A surface that mixes greasy side chains with polar and charged ones poses a chemical problem: a binder has to cover the former without stripping the latter of water and leaving them unpaired. The site considered here, on an IrrE N-terminal-like domain-containing protein from Polaromonas naphthalenivorans, set leucine, methionine and phenylalanine beside glutamine, histidine and lysine.

Target sequence: MPLTRRQPGSGPELSRRIAMSTQQVFNFLALAGLPVCWVDGASGFVPGVRILNGVLAIDPRKALASDVLHEAGHLCVVPGRFRHLMGEDVDAGVQAMLAQCRHLDPDDPLMVQVMQSGECEATAWSWAAGMHLGLDPQIIIENASFEGTGAQLRLALKMGHHFGVHGPTSGPVFPHLRRWLQTH

Starting minibinder, 67 residues: MNELIRHMIRKLRQLARESDDPEDARAGREVADAIEDHDGDPDAIEEFIERKGYSPKVLAAKVAALQ

Predicted structure:
């Protein structure tokens, strides 16, 4: 018998274990009304996950729960009426939404929501959702994430701190997520 | 130590200065000092918080209530 220090990187049982957390996230998103679907070979900017016209396509064998949550965060922090404008290029999606809002006052709730739909908000959403589901914090945000600062980010999020539009902020992580979770 | 962690320290020290609950003020001061003393090391800071019997969730709520 050859000795090996490597785990087999493929096989039904490894894929099934990874898919267990991903399955839980998928079921939550589907129940909450986010357009999600299983698609073998789905991939975009993030391996195993693709956004097309506001629909989240997830490869059941490749997708990590952390990546599904983060990409779902981008779809959940934007106004539902504009979600269909979101694709792989989040910045382009937000610009398209801003174009729809150009007639609104800067303090209109819809304008404010679009302006607060960046990477930091998506990350904070993914944390809130993953904690709501009772996932292991390292499954929600891996240590290697954010150039190796994932553990520091988890500590900050546990303490109610995250980046907002104008830099670091503190306070409730998404009052909208709490209401959204309560009604879905 | 990144900007988000530095902001966290500032808010915890604000809690220490502004809270009218002596236990919350002490917790804010002690956790802020621990974060700085351990250069933001999450494992060391979580060990400190657990050893002291503090709750990150409770501290977060207290900080969020500040002006």
């Amino acid at each position: 018998m050859p000795l090996t220090r490597r785990q087999p990187g493929s096989g039904p049982e490894l894929s099934r274990r990874i898919a267990m957390s991903t399955q839980q996230v998928f079921n939550f998103l589907a129940l909450a009304g986010l357009p999600v679907c299983w698609v073998d070979g789905a991939s975009g900017f993030v391996p195993g996950v693709r956004i097309l016209n506001g629909v989240l396509a997830i490869d059941p064998r490749k997708a990590l729960a952390s990546d599904v949550l983060h990409e779902a965060g981008h779809l959940c922090v934007v106004p539902g009426r504009f979600r269909h404008l979101m694709g792989e290029d989040v910045d382009a999606g937000v610009q398209a939404m801003l174009a729809q809002c150009r007639h609104l006052d800067p303090d209109d709730p819809l304008m404010v929501q679009v302006m607060q739909s960046g990477e930091c908000e998506a990350t904070a959403w993914s944390w809130a959702a993953g904690m709501h589901l009772g996932l292991d914090p390292q499954i929600i945000i891996e240590n290697a994430s954010f150039e190796g600062t994932g553990a520091q980010l988890r500590l900050a999020l546990k303490m109610g701190h995250h980046f907002g539009v104008h830099g670091p902020t503190s306070g409730p992580v998404f009052p909208h997520l709490r209401r959204w979770l309560q009604t879905h | 130590m990144n900007e988000l962690i530095r902001h966290m320290i500032r808010k915890l020290r604000q809690l220490a200065r502004e809270s009218d609950d002596p236990e919350d003020a002490r917790a804010g001061r002690e956790v802020a000092d621990a974060i700085e003393d351990h250069d933001g090391d999450p494992d060391a800071i979580e060990e400190f918080i657990e050893r002291k019997g503090y709750s990150p969730k409770v501290l977060a709520a207290k900080v969020a209530a500040l002006q």

All structures and binding effects were computed, and experiments might show otherwise.

In the starting model, Leu4, His7, Met8 and Lys11 of binder helix 1 covered a target patch that included Ala156, His161 and Pro168. Helix 3 met target Leu155 and Lys158, while helix 4 rested against target Met159. Each design was made from, and compared with, the best so far, called the baseline.

With L4Y+K57Q+L59E, the target was predicted to be held far more weakly. Binder Leu4 had nestled among target Ala156, His161, His162, Phe163 and Pro168, and binder Leu59 against target Met159. Tyrosine may have been too bulky for the first spot, or glutamate too polar for the second, but no reliable complex emerged to distinguish these explanations.

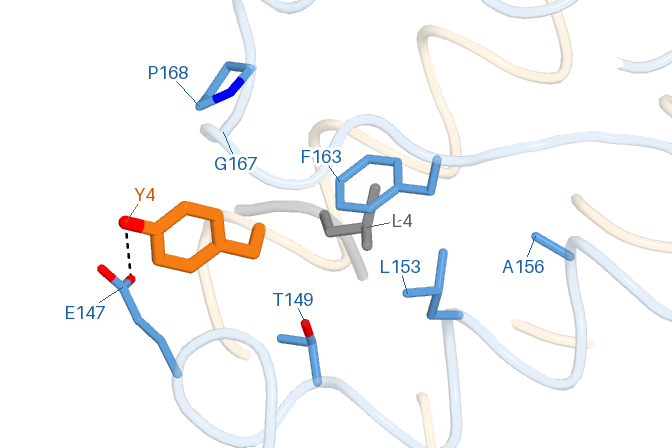
L4Y near target Leu153, Ala156, Phe163 and Pro168, with the old side chain gray, the new one orange and target residues blue. Each close-up shows one of several predicted models, with close polar atoms joined by dashes; the text goes by what most predictions agree on, which may be fewer bonds.

The E3M+E46P design's predicted affinity sank below the baseline. Binder Glu3 had touched target Pro168, and binder Glu46 had formed a salt bridge with target Lys158. The new placement was uncertain, but proline cannot supply that charge and may also have distorted helix 3.

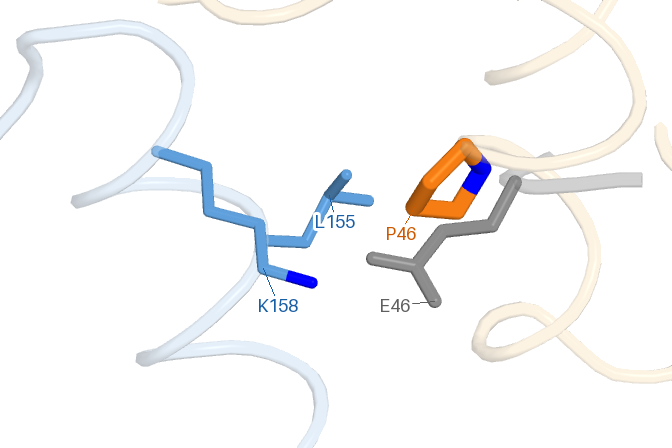
E46P, overlaid on the baseline pose, beside target Leu155 and Lys158.

P56Y+K57G+A60L made the binder, as modelled, a much looser one. Binder Ala60 had sat against target Met159, while positions 56 and 57 only grazed the site. With no dependable structure, crowding by the two larger side chains and a helix loosened by glycine both remained possible.

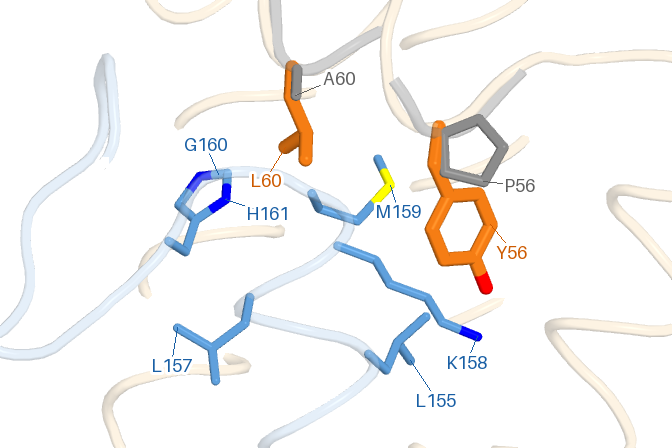
A60L and P56Y, overlaid on the baseline pose, near target Lys158, Met159 and Gly160.

H7W+M8R seemed to hurt computed binding badly. Binder His7 had lain on target Pro168 and Thr169, and binder Met8 among target Leu155, Ala156, Met159 and His161. Burying arginine's charge there would probably be costly, though tryptophan's bulk could also have mattered, and the new contacts were unresolved.

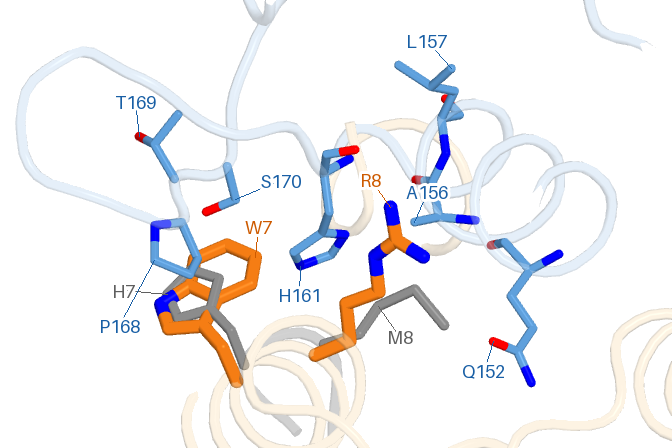
H7W and M8R, overlaid on the baseline pose, near target Ala156, His161, Pro168 and Thr169.

With L12N+I45M+P56D, a much weaker hold on the target was expected. Binder Leu12 and Ile45 had covered target Met159 and Leu155, respectively. The design found no convincing position, perhaps because aspartate put a charge too close to target Met159, or because the new methionine fitted target Leu155 poorly.

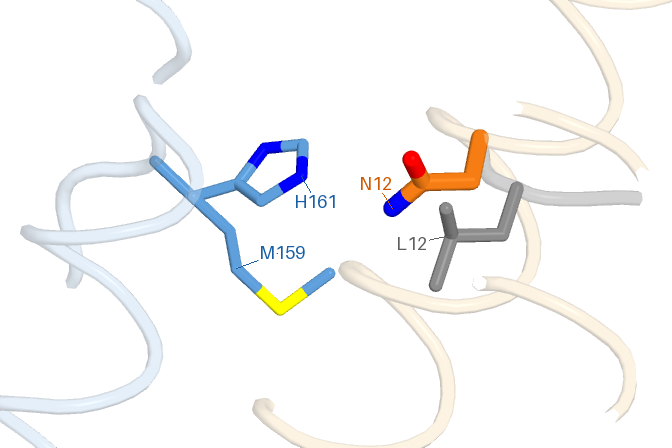
L12N beside target Met159 and His161.

The modelled affinity of E3P+E46R+A60K fell far below the baseline. Arginine replaced the acidic partner of target Lys158, and lysine replaced the small alanine on target Met159. Charge repulsion was a plausible cause, as was proline disturbing helix 1, though no trustworthy complex supported either.

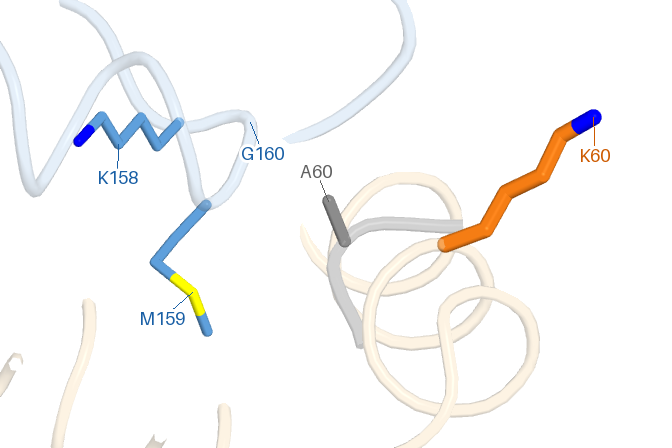
A60K, overlaid on the baseline pose, near target Lys158, Met159 and Gly160.

M8L+V63S was predicted to give a looser binder. Branched leucine may have fitted between target Ala156, Met159 and His161 less well than flexible methionine. Binder Val63 had only brushed target His161 and Ser170, but with the new arrangement uncertain, serine could not be excluded as the cause.

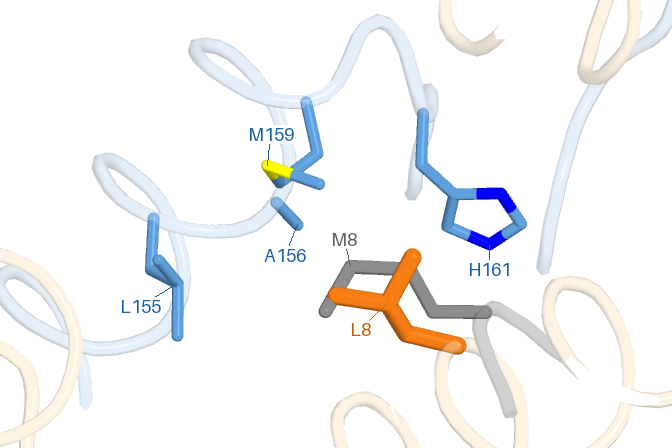
M8L among target Leu155, Ala156, Met159 and His161.

In the calculation, E3M+K11G+A60H appeared to harm binding severely. Glycine removed the side chain that binder Lys11 had laid against target His161, and histidine put a ring where binder Ala60 had met target Met159. Lost packing and crowding were both plausible, but the complex was too uncertain to separate them from the change at position 3.

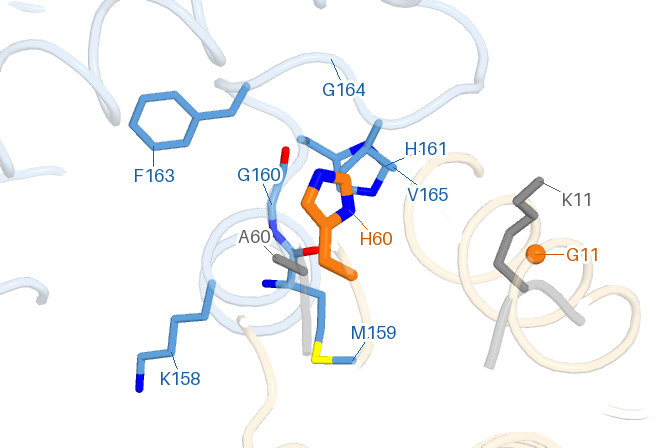
A60H and K11G near target Met159, Gly160 and His161.

With N2T+H7T+L59V in place, the target was expected to be held much more weakly. Binder Asn2 had only skimmed target Gln152. Shorter side chains at binder positions 7 and 59 may have fallen short of target Pro168 and Met159, although their placement was unclear. All three new residues also branch at the beta carbon, which tends to destabilize helices.

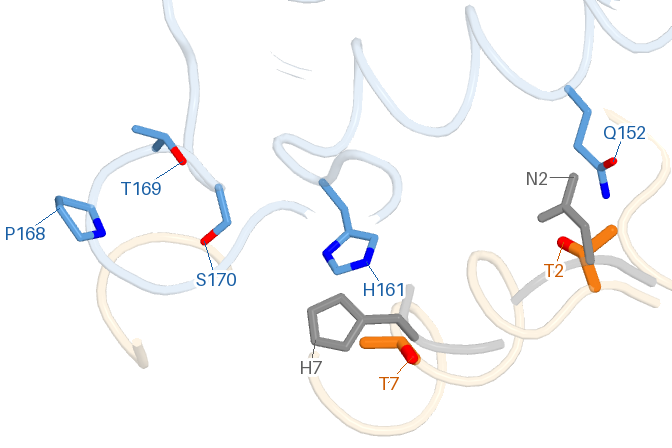
H7T and N2T near target Gln152, Pro168 and Thr169.

The predicted affinity of I5M+I49V+P56K rose above the baseline, and all three changes were carried forward. Binder Ile5 had hardly reached the site, whereas Met5 lay against target Gln152 and Leu155. Binder Lys56 likewise turned a glancing contact with target Met159 into packing, presumably through its hydrocarbon stem. Position 49 made no lasting target contact in either form. Elsewhere, binder Leu4 traded target His161 and His162 for Leu153, and binder His7 traded target Pro168 for Phe163. Longer, flexible side chains may have helped, but no single change could be credited.

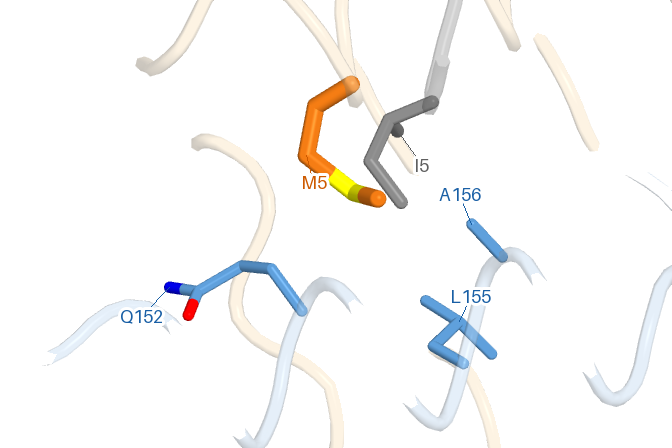
I5M beside target Gln152, Leu155 and Ala156.

N2E+K57E+V58D made the binder a looser one by prediction. Binder Glu2 lost asparagine's faint contact with target Thr149 and Gln152, binder Glu57 only grazed target Lys158, and position 58 stayed off the target. Binder Met1 gained target Gln152 and Leu153, but binder Met5 left target Leu155 and binder His7 left target Phe163. These mixed shifts did not clearly explain the result.

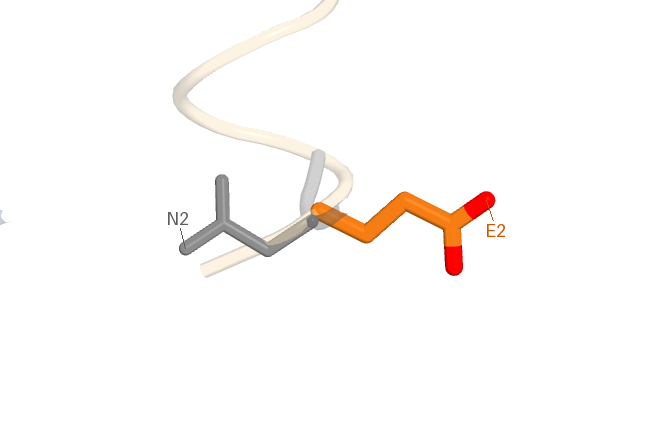
N2E, with the old binder overlaid on the new pose and no target residue close enough to draw.

M8L+P42D+A60L seemed to damage modelled binding heavily. Binder Pro42 had rested on target Ala151, Gln152 and Leu155, where aspartate would probably lack a compensating charge. The two leucines again raised questions of shape and size around target Met159. No reliable arrangement showed which mattered most.

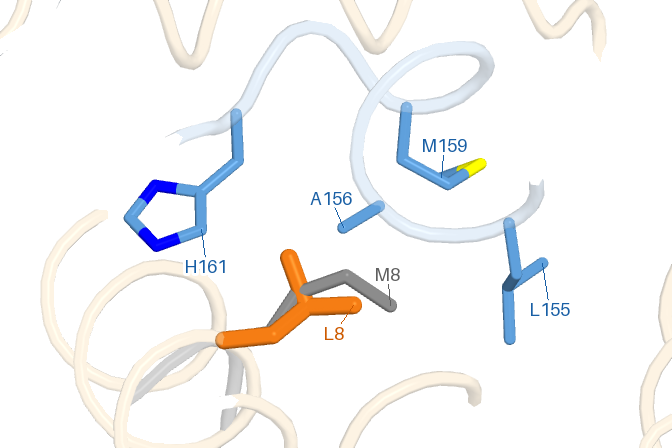
M8L, overlaid on the baseline pose, among target Leu155, Ala156, Met159 and His161.

With L4E+K56I, the computed hold on the target was far weaker. In the baseline, binder Leu4 had lain among target Leu153, Ala156 and Phe163, a nonpolar setting likely to penalize glutamate. Isoleucine might also have lacked the reach of binder Lys56 toward target Met159, but the new contacts could not be established.

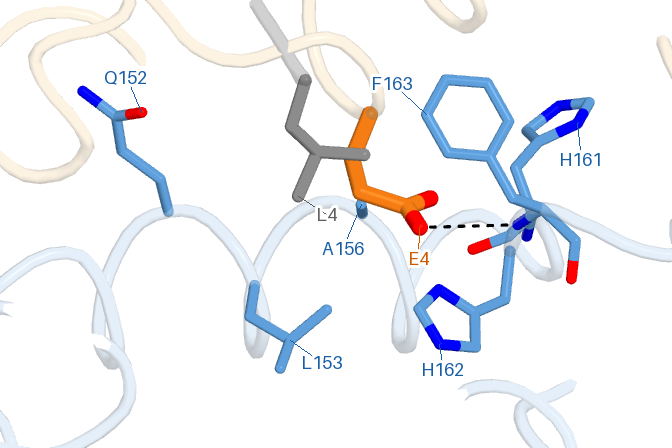
L4E near target Leu153, Ala156, His161 and Phe163.

The expected affinity of L12N+L59M+A61E climbed above the baseline, and these changes were kept. Binder Leu12 had by then lost steady contact with the target, and Asn12 just brushed target His161. Binder Met59 touched target Met159 less than leucine had, and position 61 remained out of contact, so the changed residues explained little directly. The benefit may have come from a shift of helix 1, since binder Glu3 regained target Pro168 and binder Leu4 regained target His161 and His162, although binder Met5, His7 and Glu46 each lost some packing.

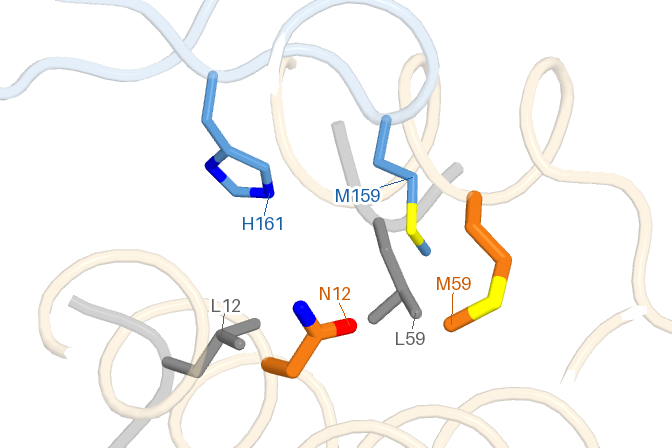
L59M and L12N beside target Met159 and His161.

N2E+V58D was predicted to make a tighter binder, which became the baseline. Neither new acid held on to the target, but as binder position 2 lost its light touch on target Thr149 and Gln152, binder Met1 settled onto both and onto target Leu153. That packing was a plausible source of the gain. The same pair had fared worse alongside K57E, so either that change or the different baseline may have accounted for the contrast.

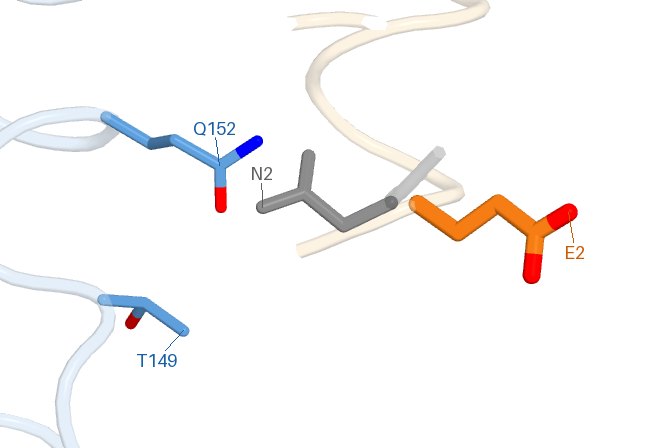
N2E near target Thr149 and Gln152.

K11Y+N12D appeared to hurt predicted binding greatly. Binder Lys11 had leaned on target His161, which binder Asn12 also skimmed. A rigid ring may have fitted there less well than a flexible chain, or aspartate may have been costly to strip of water. No dependable complex settled the question.

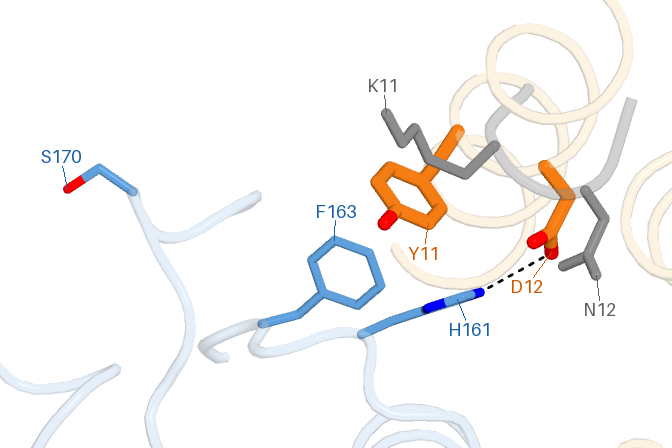
K11Y and N12D near target His161, Phe163 and Ser170.

The best design overall carried N2E+I5M+L12N+I49V+P56K+V58D+L59M+A61E. It was predicted to bind far better than the starting minibinder, and its interface was modelled with confidence.

Final sequence: MEELMRHMIRKNRQLARESDDPEDARAGREVADAIEDHDGDPDAIEEFVERKGYSKKDMAEKVAALQ

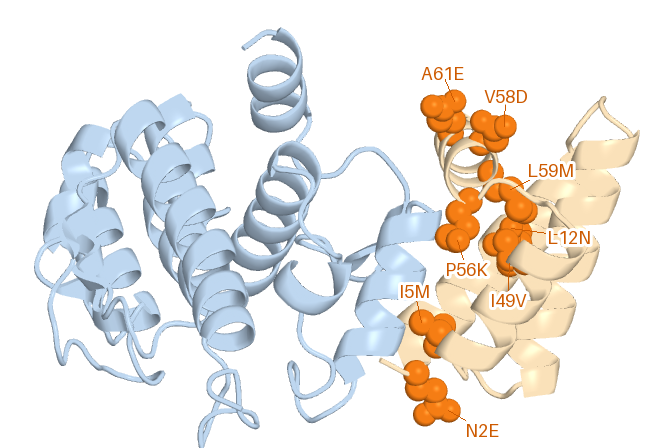
The whole final complex, with the target pale blue, the binder pale orange and side chains that differ from the start as orange spheres.

The predictions favored an interface built around binder helix 1, with leucine at position 4 against target Ala156, Phe163 and Pro168, and methionine at position 8 between target Ala156, Met159 and His161. Binder His7 and Lys11 also met target His161, with His7 hydrogen-bonding to target Ser170, while flexible methionines at positions 1 and 5 reached target Gln152. The backbone of binder Gly40 hydrogen-bonded to that same glutamine. On helix 3, the favored designs kept nonpolar Pro42 and Ile45 against target Leu155 and acidic Glu46 opposite target Lys158. On helix 4, they placed a long lysine at position 56 and a small alanine at 60 against target Met159, with valine at 63 on target His161.

The predictions disfavored designs with charge at binder positions 4, 8 or 42, leucine at 8, bulk at 4 or 60, or replacements for His7, Lys11 or Glu46, as well as those adding proline or glycine to a helix. Because every design combined changes, each of these preferences remained an inference.